Substitutions in a minibinder against a Sphingomonas Mor domain protein

The target is a Mor transcription activator domain-containing protein from Sphingomonas, possibly just one domain of it.

Target sequence: MRTRHAPDLVELIGEAAFVRLAEAFGGTRLYIPSKLDPDHEIVEAVGKDAAILLVERLAPDVIKVPLAREIRARHYRARNWSNARIARALQITESGVEKLFRRVPDDAKSSPQLDMFR

Starting binder, 94 residues: MRFRELFEELYERLREARGESEEVKDRIVEEILRELFEEVERRGLGRGSREERRKEAFGDFSDYVHRRMRRRGVERPEDVIARMTRVFRRRFLQ

The two are predicted to dock like this:
């Protein structure tokens, strides 16, 4: 079994497809088959293009799909989801969501010192 | 080569080896894969280099094992596949 980190999978299939993969299979071991049927659960989860990339680069293999709560939380927040909605999607508390986003809330992107603390 | 016979041997030997060490289970898998690849060579199956034929046969057998174990309701077929992949890479790739 190969350990795959979330940033590597994001680079391979893109953030949106990776979020779909984590939503469907996060925290589980996923078999990447050498031959992919169009109705395979991976295709249904991430779409044909992303599934082809997984097969081409990884198959045959079993990967541990990360829960990737931080990446998913940021992805959902970028789509204007509330803390409550994010908490339900990640199956954590709203307090847990707040901890994931704990950082200086204001224009921190313009200050390198503030970024160093995140 | 008949994937069914090879699968049944793999399945029964791993089932009988419950509670045995990881090394014993790896040896079972290694012996099964060796038999697979000897059949590929004996029958001249596939195209390309020996390594290319082994990779294709391994992928086909891996897909077969995963499908068969899921049909039987094996709880963690991915653990078996992960072992097969690890053994294949260590013992059968150059």
């Amino acid at each position: 079994m190969r350990t795959r980190h979330a940033p590597d999978l994001v680079e391979l299939i893109g953030e949106a497809a990776f979020v779909r993969l984590a939503e469907a299979f996060g925290g589980t071991r996923l078999y990447i088959p050498s031959k992919l049927d169009p109705d395979h659960e991976i295709v249904e989860a991430v779409g044909k293009d992303a599934a082809i990339l997984l097969v081409e680069r990884l198959a045959p293999d079993v990967i541990k799909v990360p829960l990737a709560r931080e990446i998913r939380a940021r992805h959902y927040r970028a789509r204007n989801w509330s803390n409550a909605r994010i908490a339900r999607a990640l199956q954590i508390t709203e307090s847990g969501v707040e901890k994931l986003f704990r950082r200086v809330p204001d224009d921190a992107k313009s200050s390198p010192q503030l970024d160093m603390f995140r | 080569m008949r994937f069914r016979e090879l699968f049944e041997e793999l399945y029964e030997r791993l089932r009988e080896a419950r509670g045995e060490s990881e090394e014993v289970k790896d040896r079972i898998v290694e012996e099964i894969l060796r038999e697979l690849f000897e059949e590929v060579e004996r029958r001249g199956l596939g195209r390309g280099s020996r390594e290319e034929r082994r990779k294709e046969a391994f992928g086909d057998f891996s897909d077969y094992v995963h499908r068969r174990m899921r049909r039987r309701g094996v709880e963690r077929p991915e653990d078996v596949i992960a072992r097969m992949t690890r053994v294949f890479r260590r013992r059968f790739l150059q």

The site on the target comprises strand residues R29, Y31, D61 and V62, loop residues M1, R2, P33, S34, K35 and P60, and helix residues E41 and L58. The binder meets it with helices 3 and 4. All structures and binding changes here are computed by a model, and none is measured. Each mutant is made from the best design so far and compared with it.

1. The E78A plus A82D change is predicted to be about neutral for binding. On helix 4, alanine keeps the glutamate's contacts with target R29 and V62. The new D82 still lies against target M1 and adds a hydrogen bond to its backbone, but sits near the negative charge of target D61. Gains and costs may cancel, and the starting design stays.

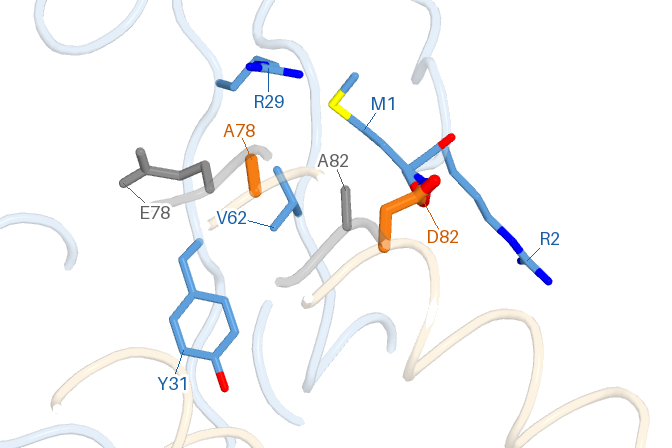
E78A and A82D near target M1, R29 and V62, with old side chains gray, new ones orange and target residues blue. Only one of the repeated predictions is pictured each time, with dashes for its possible hydrogen bonds; the text counts only contacts that most of the models share.

2. Change: E78R. Predicted effect on the binder's hold on the target: much looser. The glutamate rests against target R29 and V62, whereas the mutant cannot be placed reliably. A long, positive side chain may crowd this spot and repel R29. The substitution is dropped.

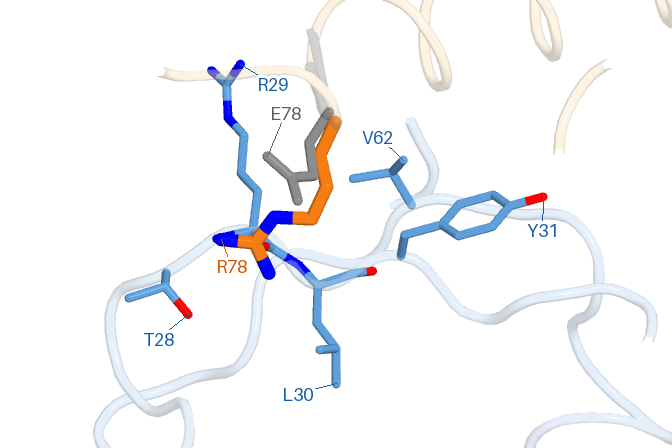
E78R laid onto the earlier design's pose, near target R29, Y31 and V62.

3. Predicted outcome of D79E with R89Q: a much less stable complex. Both original helix 4 residues form salt bridges, D79 with target R29 and R89 with target D61, although R89 is also near the positive target R2. The mutant has no dependable binding geometry and is dropped. Glutamine cannot make a salt bridge and glutamate moves its charge outward, but their effects cannot be separated here.

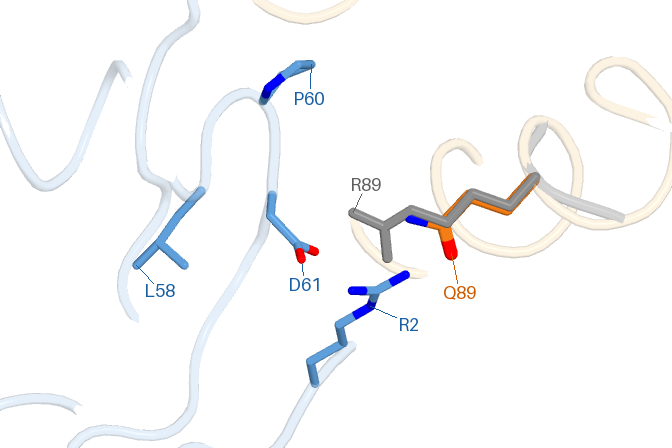
R89Q beside target R2, L58, P60 and D61.

4. The G59Y plus R89L change is predicted to hurt binding badly. On helix 3, the G59 backbone hydrogen bonds to target S34, while R89 pairs with target D61. The model finds no convincing placement for the mutant. Tyrosine may be too bulky for such a close approach, and leucine has no charge to offer D61. Neither is kept.

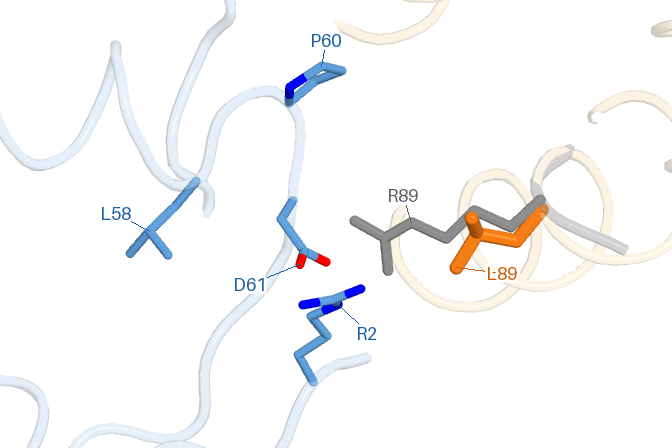
R89L laid onto the earlier design's pose, near target R2, P60 and D61.

5. Change: D63E. Expected effect on the hold: far looser. D63 on helix 3 hydrogen bonds to target Y31 and S34 and to the backbone of S34 and K35, while nestling against P33 and S34. With glutamate, the binder's position becomes uncertain. Since the charge is unchanged, the likely problem is reach: one extra methylene could put the carboxylate out of register with the loop. D63 stays.

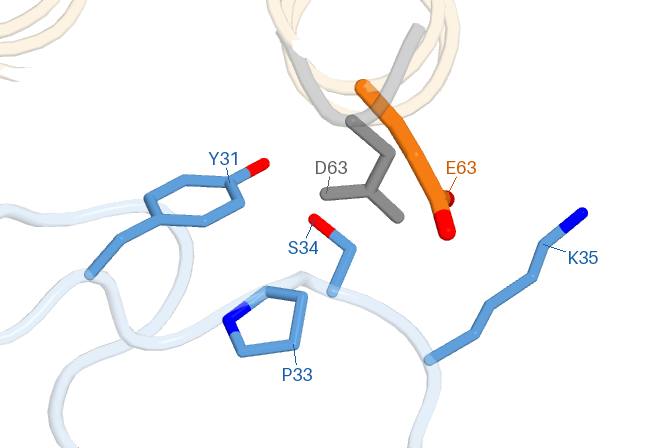
D63E beside target Y31, P33, S34 and K35.

6. Modelled outcome of D60Y: it strongly destabilizes the complex. D60 on helix 3 makes a salt bridge with target K35, and the mutant yields no trustworthy arrangement. A neutral aromatic ring is probably a poor replacement for that charge pair, so the aspartate appears important. It is retained.

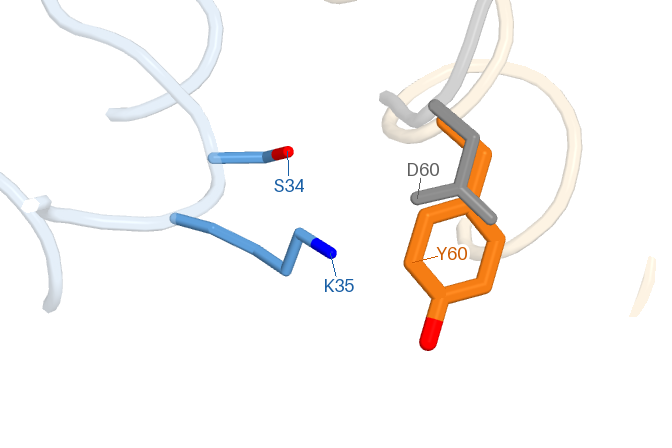
D60Y beside target S34 and K35.

7. The G59S plus R70Y change is expected to hurt binding severely. Beforehand, G59 makes its backbone hydrogen bond to target S34, and R70, further along helix 3, forms a salt bridge with target E41. Afterward, no contacts can be assigned with confidence. The lost charge, the added side chain at 59, or both could be responsible. The pair is discarded.

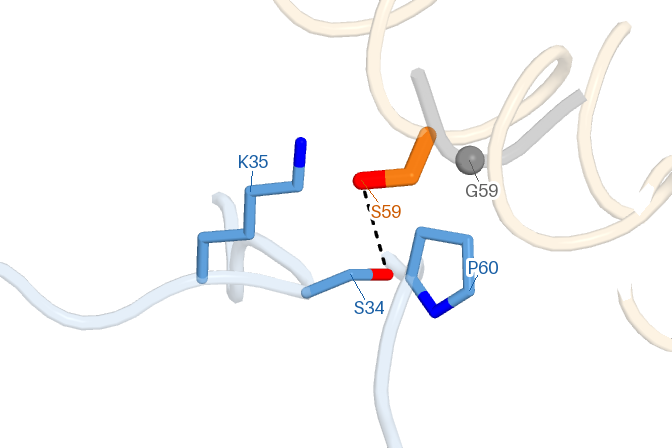
G59S near target S34, K35 and P60.

8. Change: R89E. Computed effect on the hold: much looser. Arginine sits near target R2 but pairs with target D61, and reversing its charge leaves the binder without a reliable placement. An acid might seem a good partner for R2, yet this single substitution suggests that D61 is the neighbour that matters more. R89 stays.

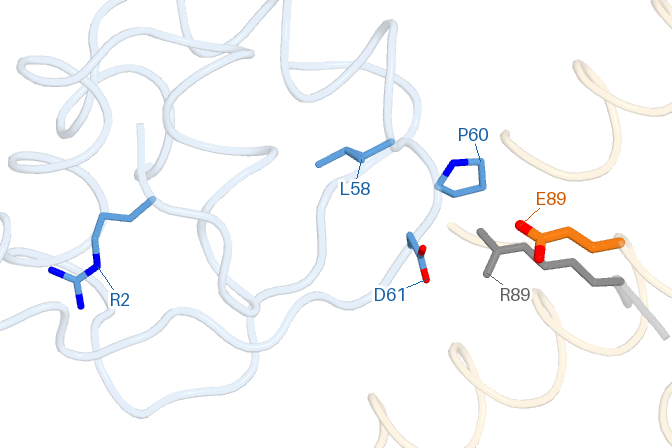
R89E with target R2, L58, P60 and D61.

9. Predicted outcome of S62A with V65S: a more stable complex. On helix 3, S62 hydrogen bonds to target Y31 and leans on P60, whereas alanine only grazes Y31. Position 65 has no persistent target contact as either valine or serine. The contacts do not explain the gain, and neither substitution can be credited alone. Both carry forward in the best design so far.

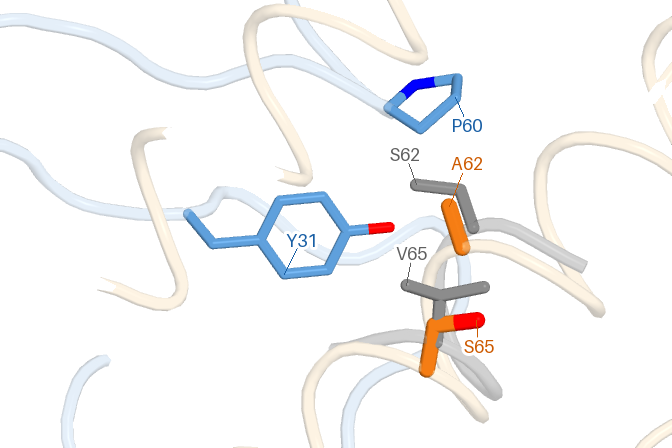
S62A and V65S with target Y31 and P60.

10. The E56F plus D63K change is predicted to hurt binding greatly. E56 on helix 3 only brushes target K35, while D63 holds its hydrogen bond network with target Y31, S34 and K35. The mutant cannot be positioned with confidence and is dropped. Lysine's side chain cannot accept those bonds and may repel K35, though phenylalanine could add to the damage.

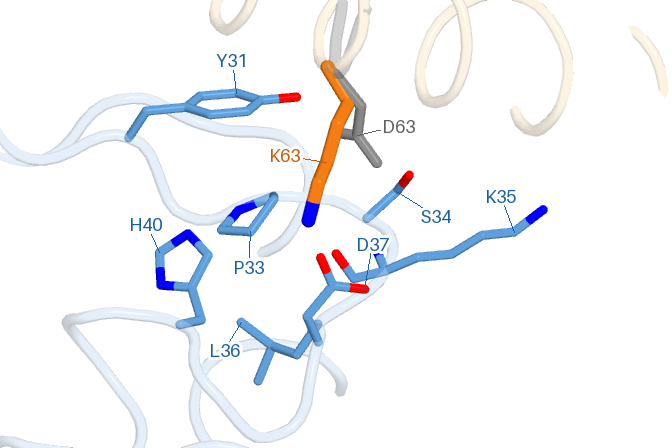
D63K laid onto the earlier design's pose, near target Y31, P33, S34 and K35.

11. Change: I81A. Predicted effect on the hold: tighter. The isoleucine on helix 4 touches target Y31 and V62, and alanine keeps only the Y31 contact. A smaller side chain may let the helix settle more comfortably against the target's strands, although the contacts alone do not establish that. I81A joins the best design so far.

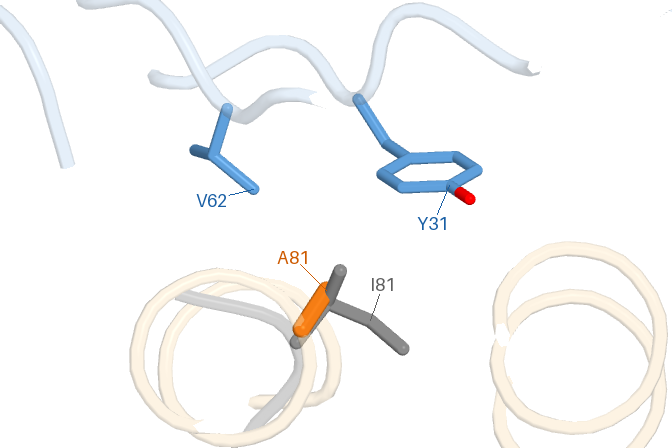
I81A beside target Y31 and V62.

12. Computed outcome of E56A with D63Y: a far less stable complex. The substitutions replace the acid that skims target K35 and the acid that grips the target's P33 to K35 loop, and no credible bound arrangement emerges. Tyrosine probably cannot reproduce aspartate's compact hydrogen bonding, but E56A may contribute too. Both are dropped.

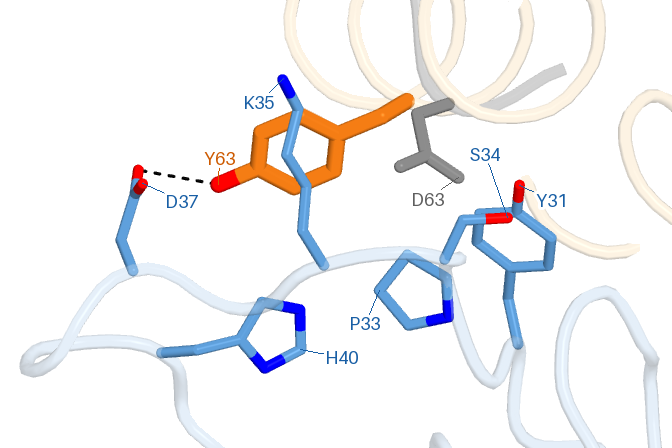
D63Y near target Y31, P33, S34 and K35.

13. The E56Q change is predicted to hurt binding. Glutamate makes marginal contact with target K35, while glutamine has no lasting contact with the target. As the two are similar in size, the result suggests that the negative charge helps even without a close salt bridge. E56 stays.

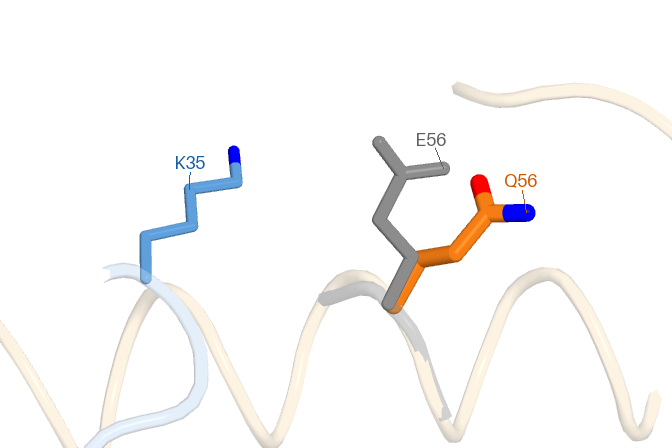
E56Q near target K35.

14. Change: E75P with T85I. Modelled effect on the hold: tighter. On helix 4, threonine hardly reaches target P60 and D61, whereas isoleucine sits against both, plausibly benefiting from its larger nonpolar surface. Position 75 has no steady target contact before or after, though proline may stiffen its loop. Elsewhere, binder E56 gains a salt bridge with target K35, while G59 and D63 each lose a hydrogen bond to target S34. The credit cannot be divided, and both substitutions carry forward.

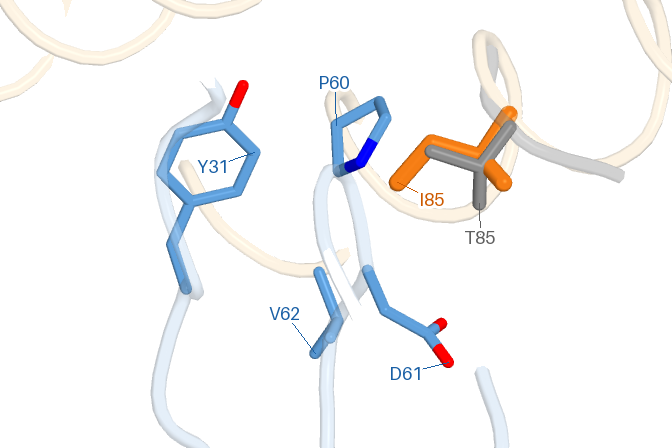
T85I with target Y31, P60, D61 and V62.

15. Predicted outcome of H66Y with D79E: the complex is about as stable as before. On helix 3, tyrosine lies against target Y31 as histidine does. At binder position 79, the salt bridge with target R29 fades to a glancing contact. Either both substitutions are tolerated or they offset each other. Neither is carried forward.

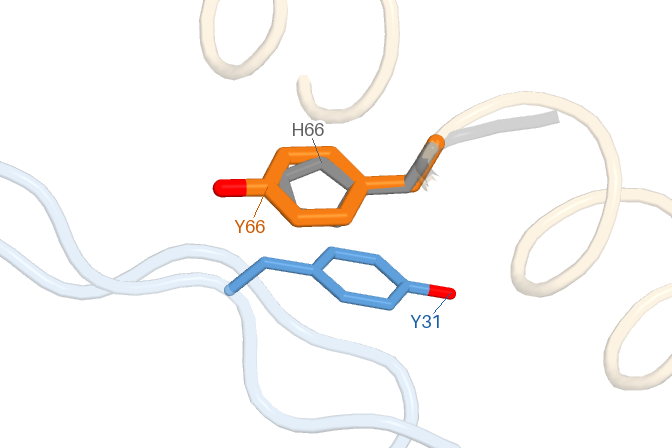
H66Y beside target Y31.

16. The D63I plus A82M change is expected to hurt binding badly. Isoleucine touches target P33 and K35 but makes none of the aspartate's hydrogen bonds. Methionine contacts target M1 and V62, as A82 does by this stage. Binder F58 also loses its contact with target P60, and R89 its salt bridge with target D61. Given the other mutants at 63, the lost network is the likelier cause, though A82M is not tested alone. The pair is discarded.

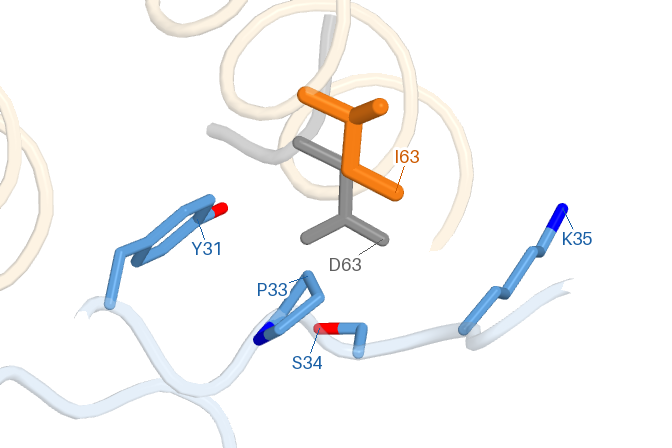
D63I beside target Y31, P33, S34 and K35.

17. Change: F58Y with E78Y. Predicted effect on the hold: far looser. On helix 3, position 58 stays against target P60, while Y78 adds target L30 and Y31 to the existing R29 and V62 contacts. Binder G59 regains its hydrogen bond to target S34. However, R70 loses its salt bridge with target E41, A82 its contact with target V62, and R89 its hydrogen bond to the target P60 backbone. Added bulk may shift the binder, trading local contacts for distant ones. Neither substitution is kept.

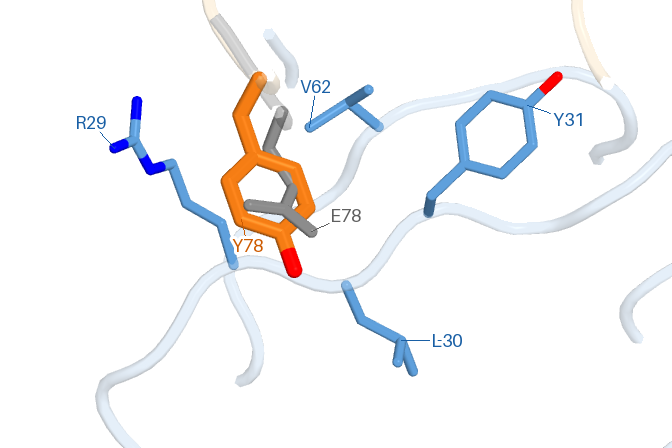
E78Y with target R29, L30, Y31 and V62.

The overall best design is mutant 14, which carries S62A, V65S, E75P, I81A and T85I. Its interface is confidently modelled, and it is predicted to bind far better than the starting design.

Final sequence: MRFRELFEELYERLREARGESEEVKDRIVEEILRELFEEVERRGLGRGSREERRKEAFGDFADYSHRRMRRRGVPRPEDVAARMIRVFRRRFLQ

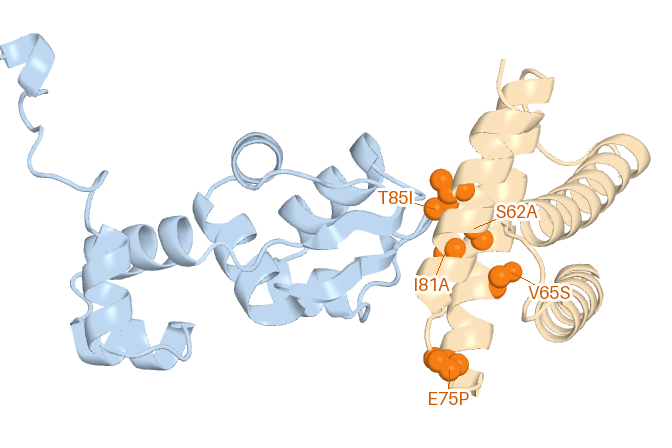
The final complex, with the target pale blue, the binder pale orange and side chains that differ from the start as orange spheres.

Against this target, the predictions favor aspartate at binder position 63, hydrogen bonding to target Y31 and the backbone of S34 and K35. Every mutant that replaces it fares far worse, even with glutamate. They also favor acids at 56 and 60 facing target K35, and arginine at 89 facing target D61. The salt bridges from binder R70 to target E41 and from binder D79 to target R29 remain in the best design, but neither is tested alone, and the latter may be dispensable.

Around those polar contacts, the favored design places F58 against target P60, H66 and a small A81 against target Y31, A82 against target M1 and V62, and a nonpolar I85 against target P60 and D61. I85 is supported only together with P75, as A62 is with S65. The predictions argue against removing the charges at 56, 60 and 89, and against large side chains at 78. Replacing G59 also looks risky, though that evidence comes only from paired substitutions.